The target is a bacterial transcriptional regulator of the PadR family.

Target sequence: MERNQGNLLQGTLDLLILKAIGDGEFHGLGIARRVEQITGDTFKVRPGSLFPALHRMEEAGWLKSFWGASENNRRAKYYRRTKAGERQLGVETEQWTTISRAIGHALKTT

Starting antibody Fv, numbered sequentially along each chain: VH: QVQLVQSGAEVKKPGSSVKVSCKASGYTFKDYLIEWVRQAPGQGLEWMGIIEIEYDEIDYNQRFKGRVTITADESTSTAYMELSSLRSEDTAVYYCARRENEGGKQKMLWGQGTLVTVSS VL: DIVMTQTPLSLSVTPGQPASISCRSSQSVLTSKGINILHWYLQKPGQSPQLLIYEGSNRASGVPDRFSGSGSGTDFTLKISRVEAEDVGVYYCMQFWKPPGTFGQGTKLEIK

Predicted structure:
Amino acid sequence: MERNQGNLLQGTLDLLILKAIGDGEFHGLGIARRVEQITGDTFKVRPGSLFPALHRMEEAGWLKSFWGASENNRRAKYYRRTKAGERQLGVETEQWTTISRAIGHALKTT
Amino acid sequence: QVQLVQSGAEVKKPGSSVKVSCKASGYTFKDYLIEWVRQAPGQGLEWMGIIEIEYDEIDYNQRFKGRVTITADESTSTAYMELSSLRSEDTAVYYCARRENEGGKQKMLWGQGTLVTVSS
Amino acid sequence: DIVMTQTPLSLSVTPGQPASISCRSSQSVLTSKGINILHWYLQKPGQSPQLLIYEGSNRASGVPDRFSGSGSGTDFTLKISRVEAEDVGVYYCMQFWKPPGTFGQGTKLEIK
């Protein structure tokens, strides 16, 4: 059975990353796993897509990184969501809800 | 045995670049961070940057303003630090270092250091 | 950048006597998980630095128990209960909570 490869638009990946991180602190592997979990394994997030997004989002001030111990005593780079990132999630969620309703109405039109 | 072996001493002119290598052996290279630290003669330690090799996550000391480039080659288990636009104040011993866990306690593994002398 | 300030910058100690080195950071180095990302290094003459204390108070592998670290947040202390001749060198504190990693100025320990 062929799997949906999850050709996500950049903005959709950013939204999912912000949602996946929440108020936690995760390194890249943990973020990717959370995004896959919250989308029911519908979308796989590859390192080649994930890390450029994390770097862009940190530059935008939505995420902050730090170096610390990994869950297995492995030191790694971790990311957390900032207050600006929380606001950005709120804005994008509201916009997505509006678009989803608009498309829903359009699809019902005869 | 776990080792970090650095390239040999270099003499450079102002304005040129230097690339110091740090060859790792005795462990799974991609599983650990490599840090770079330098020490000018008679001075303290200065942190230059860090790389998480598996995911190519890198941070630099902004004091170098893009003059530093840290890379790694997994196929040769070698990390590199390149410093461009060299100045006389860049004369220092350059170290690579890695943290390891030994019996539930941490230990730091350092390369032997690479002296870079910048003179006209 | 988090500035690390060590005091004193130089110590001269009679063998067998205690020594104490202070390190103060311009910002807290305590993570949300309660871990101080503050380390102590010793650089003996002619050698690469070596890790003594990691994360505020944990002795690194192979470090004698006469070395101890204490403190949290912004104020840290390295203590040597009985100084020995082999303890000569320069001691550095270092934080890595927020890049760039930064070192204190160093404290040179000598034997009287």

All structures and binding effects described here are computed predictions, not experimental measurements.

The first mutant combines heavy-chain E52Q and light-chain F96E. Both original residues lie against target W67, and heavy-chain E52 also touches target A76, forms a salt bridge with R74 and hydrogen-bonds to the K77 backbone. The predicted effect is neutral for binding. In a shifted pose, heavy-chain Q52 keeps only the W67 contact, while light-chain E96 pairs with target R75, so one salt bridge may offset the loss of another. The starting design remains the current lead.

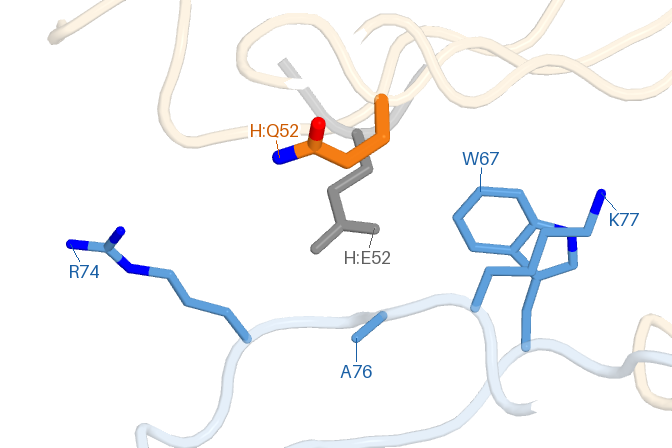
Heavy-chain E52Q, with the old side chain in gray, the new one in orange, and target W67, R74, A76 and K77 in blue. Here and below, any dashes link polar atoms that lie close in one sampled model; some don't hold up in repeat predictions, and the text doesn't count them.

Heavy-chain E52I replaces the same glutamate, alongside light-chain K33R, where the lysine only grazes target E25. The pair is expected to weaken binding greatly. No reliable bound arrangement emerges, so new contacts cannot be assigned. Isoleucine may suit these partly polar surroundings less well than glutamine, although the light-chain mutation could also contribute.

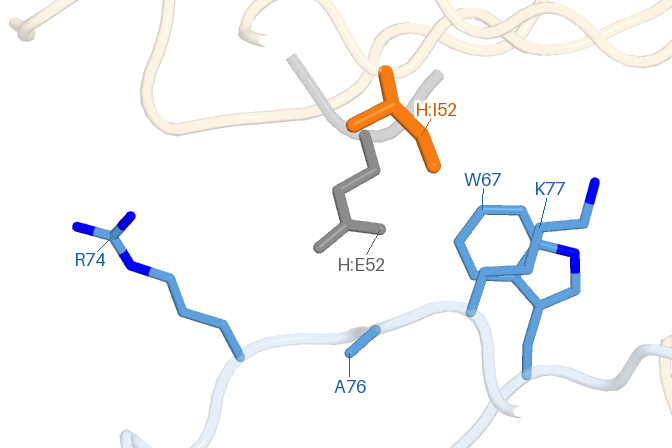
Heavy-chain E52I with target W67, R74, A76 and K77.

Heavy-chain I58L and D59S alter neighboring CDR-H2 residues. I58 has marginal contact with target K77, whereas D59 forms a salt bridge with that lysine and both touches and hydrogen-bonds to target W67. This mutant is a much weaker predicted hit than the current lead. It cannot be placed on the target with confidence, plausibly because serine lacks the charge and reach of aspartate.

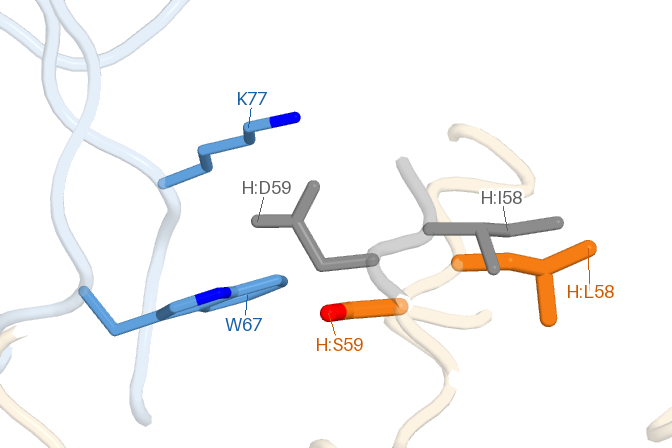
Heavy-chain D59S and I58L with target W67 and K77.

Heavy-chain D59A and light-chain K33H replace the aspartate linking target W67 and K77 and the lysine near target E25. The modelled effect is strongly unfavorable for binding. Again the complex has no dependable geometry. Loss of the carboxylate, shared with the previous mutant, is the likeliest cause, though neither mutant isolates it.

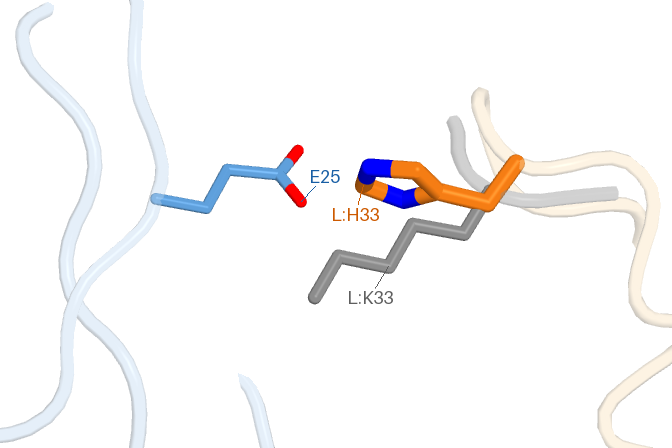
Light-chain K33H, overlaid on the earlier design's pose, with target E25.

Heavy-chain L33P and E57L change a leucine resting on target W67 and R75, and a glutamate that contacts target F51, H55 and K77 and hydrogen-bonds to H55 and Y79. Together they are expected to improve binding, and the mutant becomes the current lead. Proline keeps both contacts, while the new leucine touches only target F51. The pose shifts, bringing heavy-chain N101 and G104 to target N73 and light-chain T31 to target F66, as heavy-chain E52 releases target A76 and K77. Leucine may better match the aromatic F51, and proline may stiffen CDR-H1, but their contributions cannot be separated.

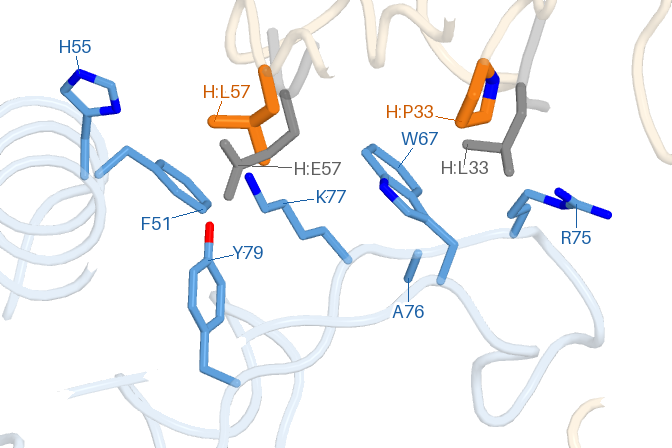
Heavy-chain E57L and L33P with target F51, H55, W67, R75, A76, K77 and Y79.

Heavy-chain D59L replaces the partner of target W67 and K77, and light-chain S32M replaces a serine that makes backbone and side-chain hydrogen bonds to target E25. The resulting binder is predicted to be a far weaker hit than the current lead. Its placement is unresolved. Neither hydrophobic side chain can reproduce the original polar bonds, so either mutation could be responsible.

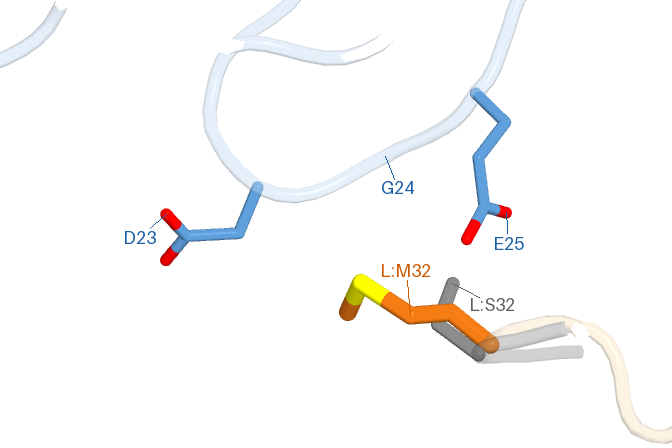
Light-chain S32M, overlaid on the earlier design's pose, with target D23, G24 and E25.

Heavy-chain R99W changes a CDR-H3 arginine that lies against target R75, with the two positive charges close together. The computed effect is favorable for binding, and the mutation is carried forward. Tryptophan still contacts R75, probably replacing repulsion with an aromatic surface suited to a cation. This apparently outweighs the loss of the heavy-chain E35 salt bridge and light-chain F96 contact with target R75, and of the heavy-chain G104 hydrogen bond to target N73.

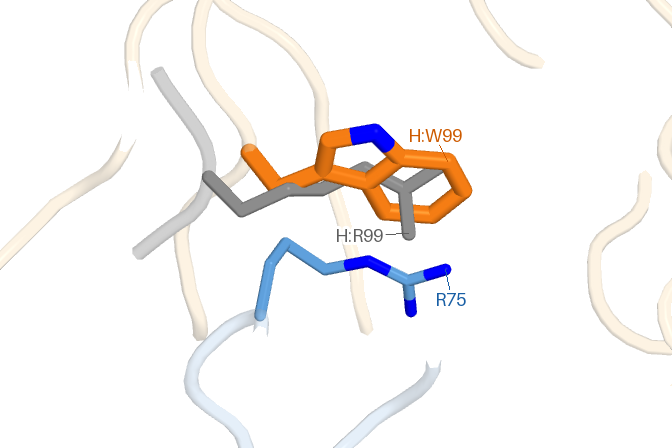
Heavy-chain R99W with target R75.

Light-chain T31N replaces a CDR-L1 threonine that sits against target F66. It is expected to weaken binding substantially. Asparagine makes no persistent contact, and the light chain also loses I37 packing with target F66, P99 packing with target S65 and the F96 backbone bond to target W67. Heavy-chain E35 and light-chain F96 regain target R75 without compensating. The threonine methyl group may help seat the light chain along this target strand.

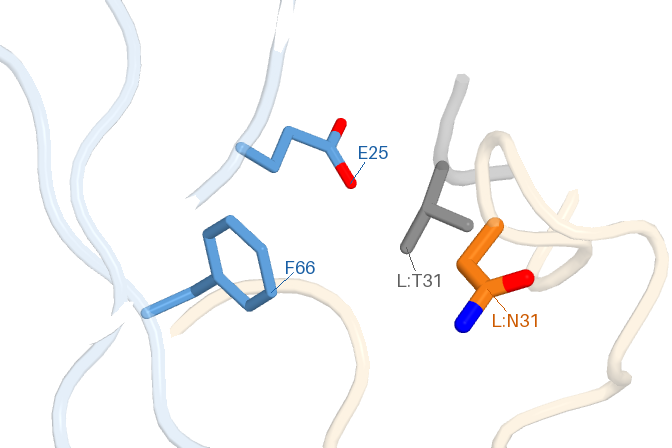
Light-chain T31N with target E25 and F66.

Light-chain W97V changes a CDR-L3 tryptophan spanning target E25, F66 and R80. This binder is a weaker predicted hit than the current lead. Valine only brushes target S65 and F66, and target W67 loses both its contact with heavy-chain P33 and its backbone bond to light-chain F96. Valine is probably too small to cover this surface.

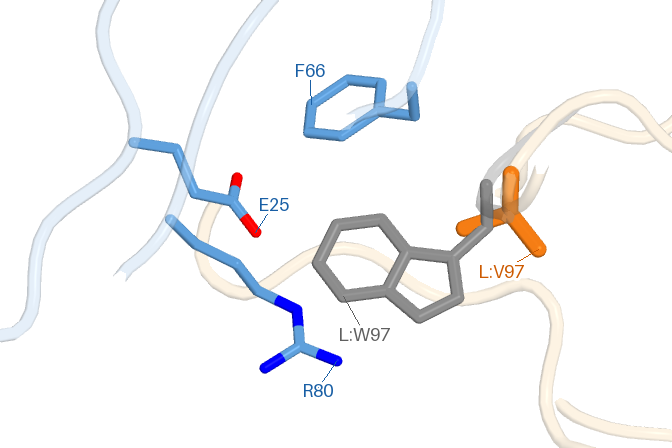
Light-chain W97V with target E25, F66 and R80.

Heavy-chain Y32K and W99Y replace the rings lying against target R74 and R75, respectively. The predicted effect is unfavorable for binding. The new tyrosine touches and hydrogen-bonds to R75, but the lysine finds no stable partner, and heavy-chain D31 stops packing against target R74. CDR-H3 contacts also rearrange around target N72 and N73. A positive charge near R74, a smaller ring on R75, or both may explain the result.

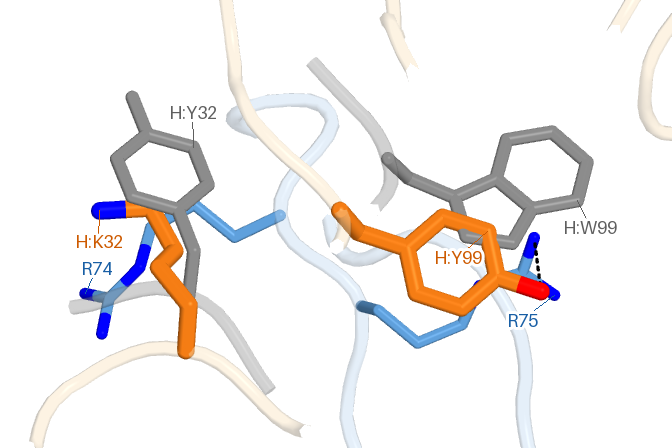
Heavy-chain W99Y and Y32K with target R74 and R75.

Heavy-chain E102D alters a residue with no lasting target contact, and light-chain F96M alters one that lies against target W67 and shares a backbone hydrogen bond with it. The combination is expected to improve binding and becomes the current lead. Methionine keeps both interactions, aspartate remains unengaged, and light-chain P99 leaves target S65. These contacts do not explain the gain.

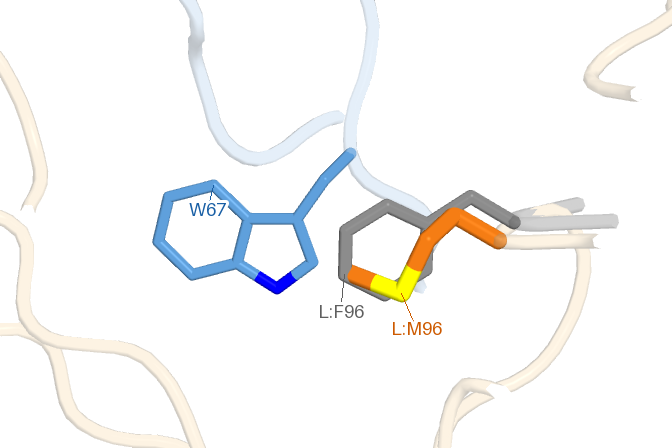
Light-chain F96M with target W67.

Light-chain I37Y replaces a CDR-L1 isoleucine in contact with target F66. The mutant is modelled as a weaker hit than the current lead. Tyrosine reaches target F66, W67 and G68, but the backbone bond between light-chain M96 and target W67 disappears. The larger ring may wedge the two backbones apart despite touching more of the target.

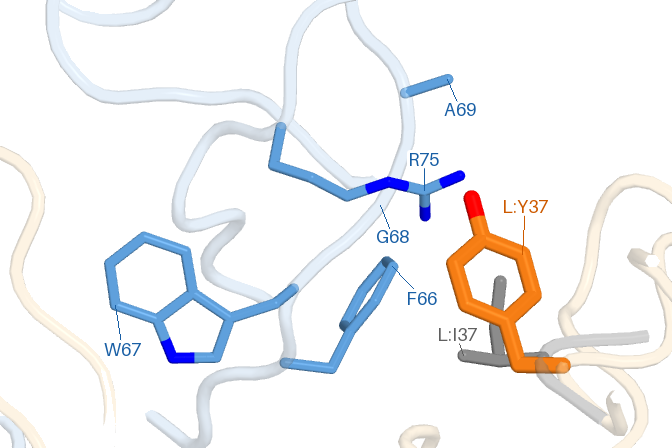
Light-chain I37Y with target F66, W67, G68, A69 and R75.

Heavy-chain E52D shortens a glutamate that now contacts only target W67, while light-chain E55R reverses a charge at the fringe of target A69 and R75. The computed effect is strongly unfavorable for binding. Aspartate retains the W67 contact, and the new arginine merely skims A69. Target R75 regains its salt bridge with heavy-chain E35 but loses a hydrogen bond from heavy-chain Q106. Added positive charge near R75 is a plausible cause, although the shorter acid may also matter.

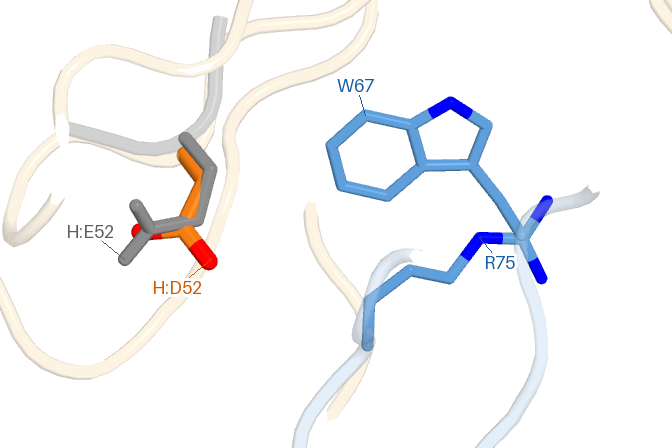
Heavy-chain E52D with target W67 and R75.

Heavy-chain I50N changes a CDR-H2 isoleucine that rests on target W67. It is expected to weaken binding. Asparagine still touches W67, and light-chain E55 gains a salt bridge with target R75. A polar amide is probably a poorer partner for the indole ring than a hydrocarbon side chain.

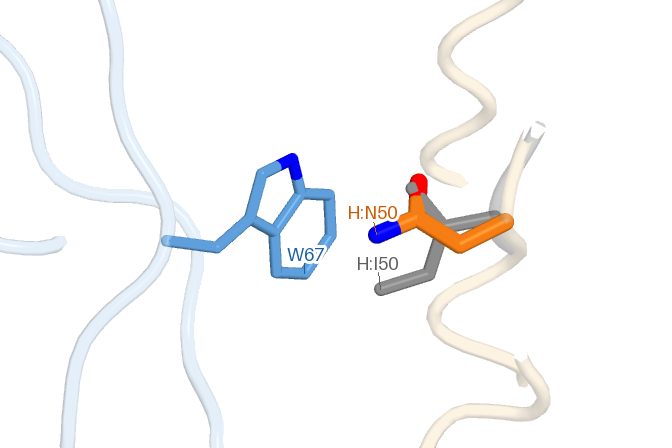
Heavy-chain I50N with target W67.

The best design of the series carries heavy-chain L33P, E57L, R99W and E102D with light-chain F96M. It has a confidently modelled interface and is predicted to bind far better than the starting design.

Final sequence: VH: QVQLVQSGAEVKKPGSSVKVSCKASGYTFKDYPIEWVRQAPGQGLEWMGIIEIEYDLIDYNQRFKGRVTITADESTSTAYMELSSLRSEDTAVYYCARWENDGGKQKMLWGQGTLVTVSS VL: DIVMTQTPLSLSVTPGQPASISCRSSQSVLTSKGINILHWYLQKPGQSPQLLIYEGSNRASGVPDRFSGSGSGTDFTLKISRVEAEDVGVYYCMQMWKPPGTFGQGTKLEIK

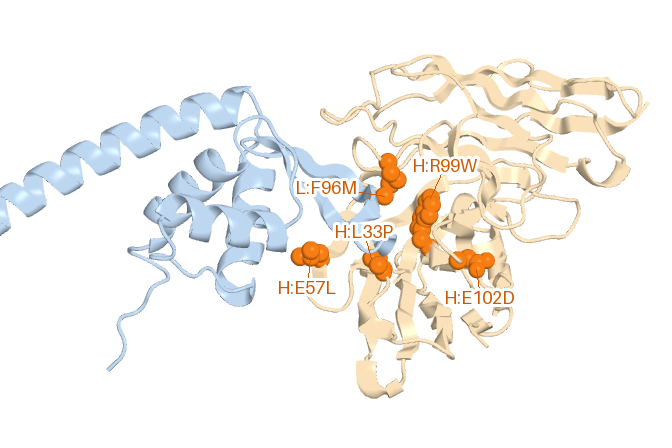
The whole final complex, with the target in pale blue, the binder in pale orange and side chains that differ from the start as orange spheres.

Against this target, the predictions favor well-fitted nonpolar surfaces around F66, W67 and F51. Target F66 is served by light-chain T31, a compact I37 and a large aromatic W97. Target W67 is met by hydrophobic heavy-chain I50 and by light-chain M96, whose position also supplies a backbone hydrogen bond. Heavy-chain Y55 and L57 cover target F51.

At the target's basic residues, the predictions favor aromatic or acidic partners: heavy-chain D31 and Y32 at target R74, heavy-chain W99, supported by P33 and Q106, at target R75, and heavy-chain D59 at target K77. They also support keeping glutamate, or possibly glutamine, at heavy-chain 52 and a hydrogen-bonding serine at light-chain 32 for target E25, although the evidence for these positions and for heavy-chain Y32 and D59 comes from double mutants. They disfavor positive charge near target R74 and R75, loss of the heavy-chain D59 carboxylate, asparagine at light-chain 31 or heavy-chain 50, a small residue at light-chain 97 and a bulky ring at light-chain 37.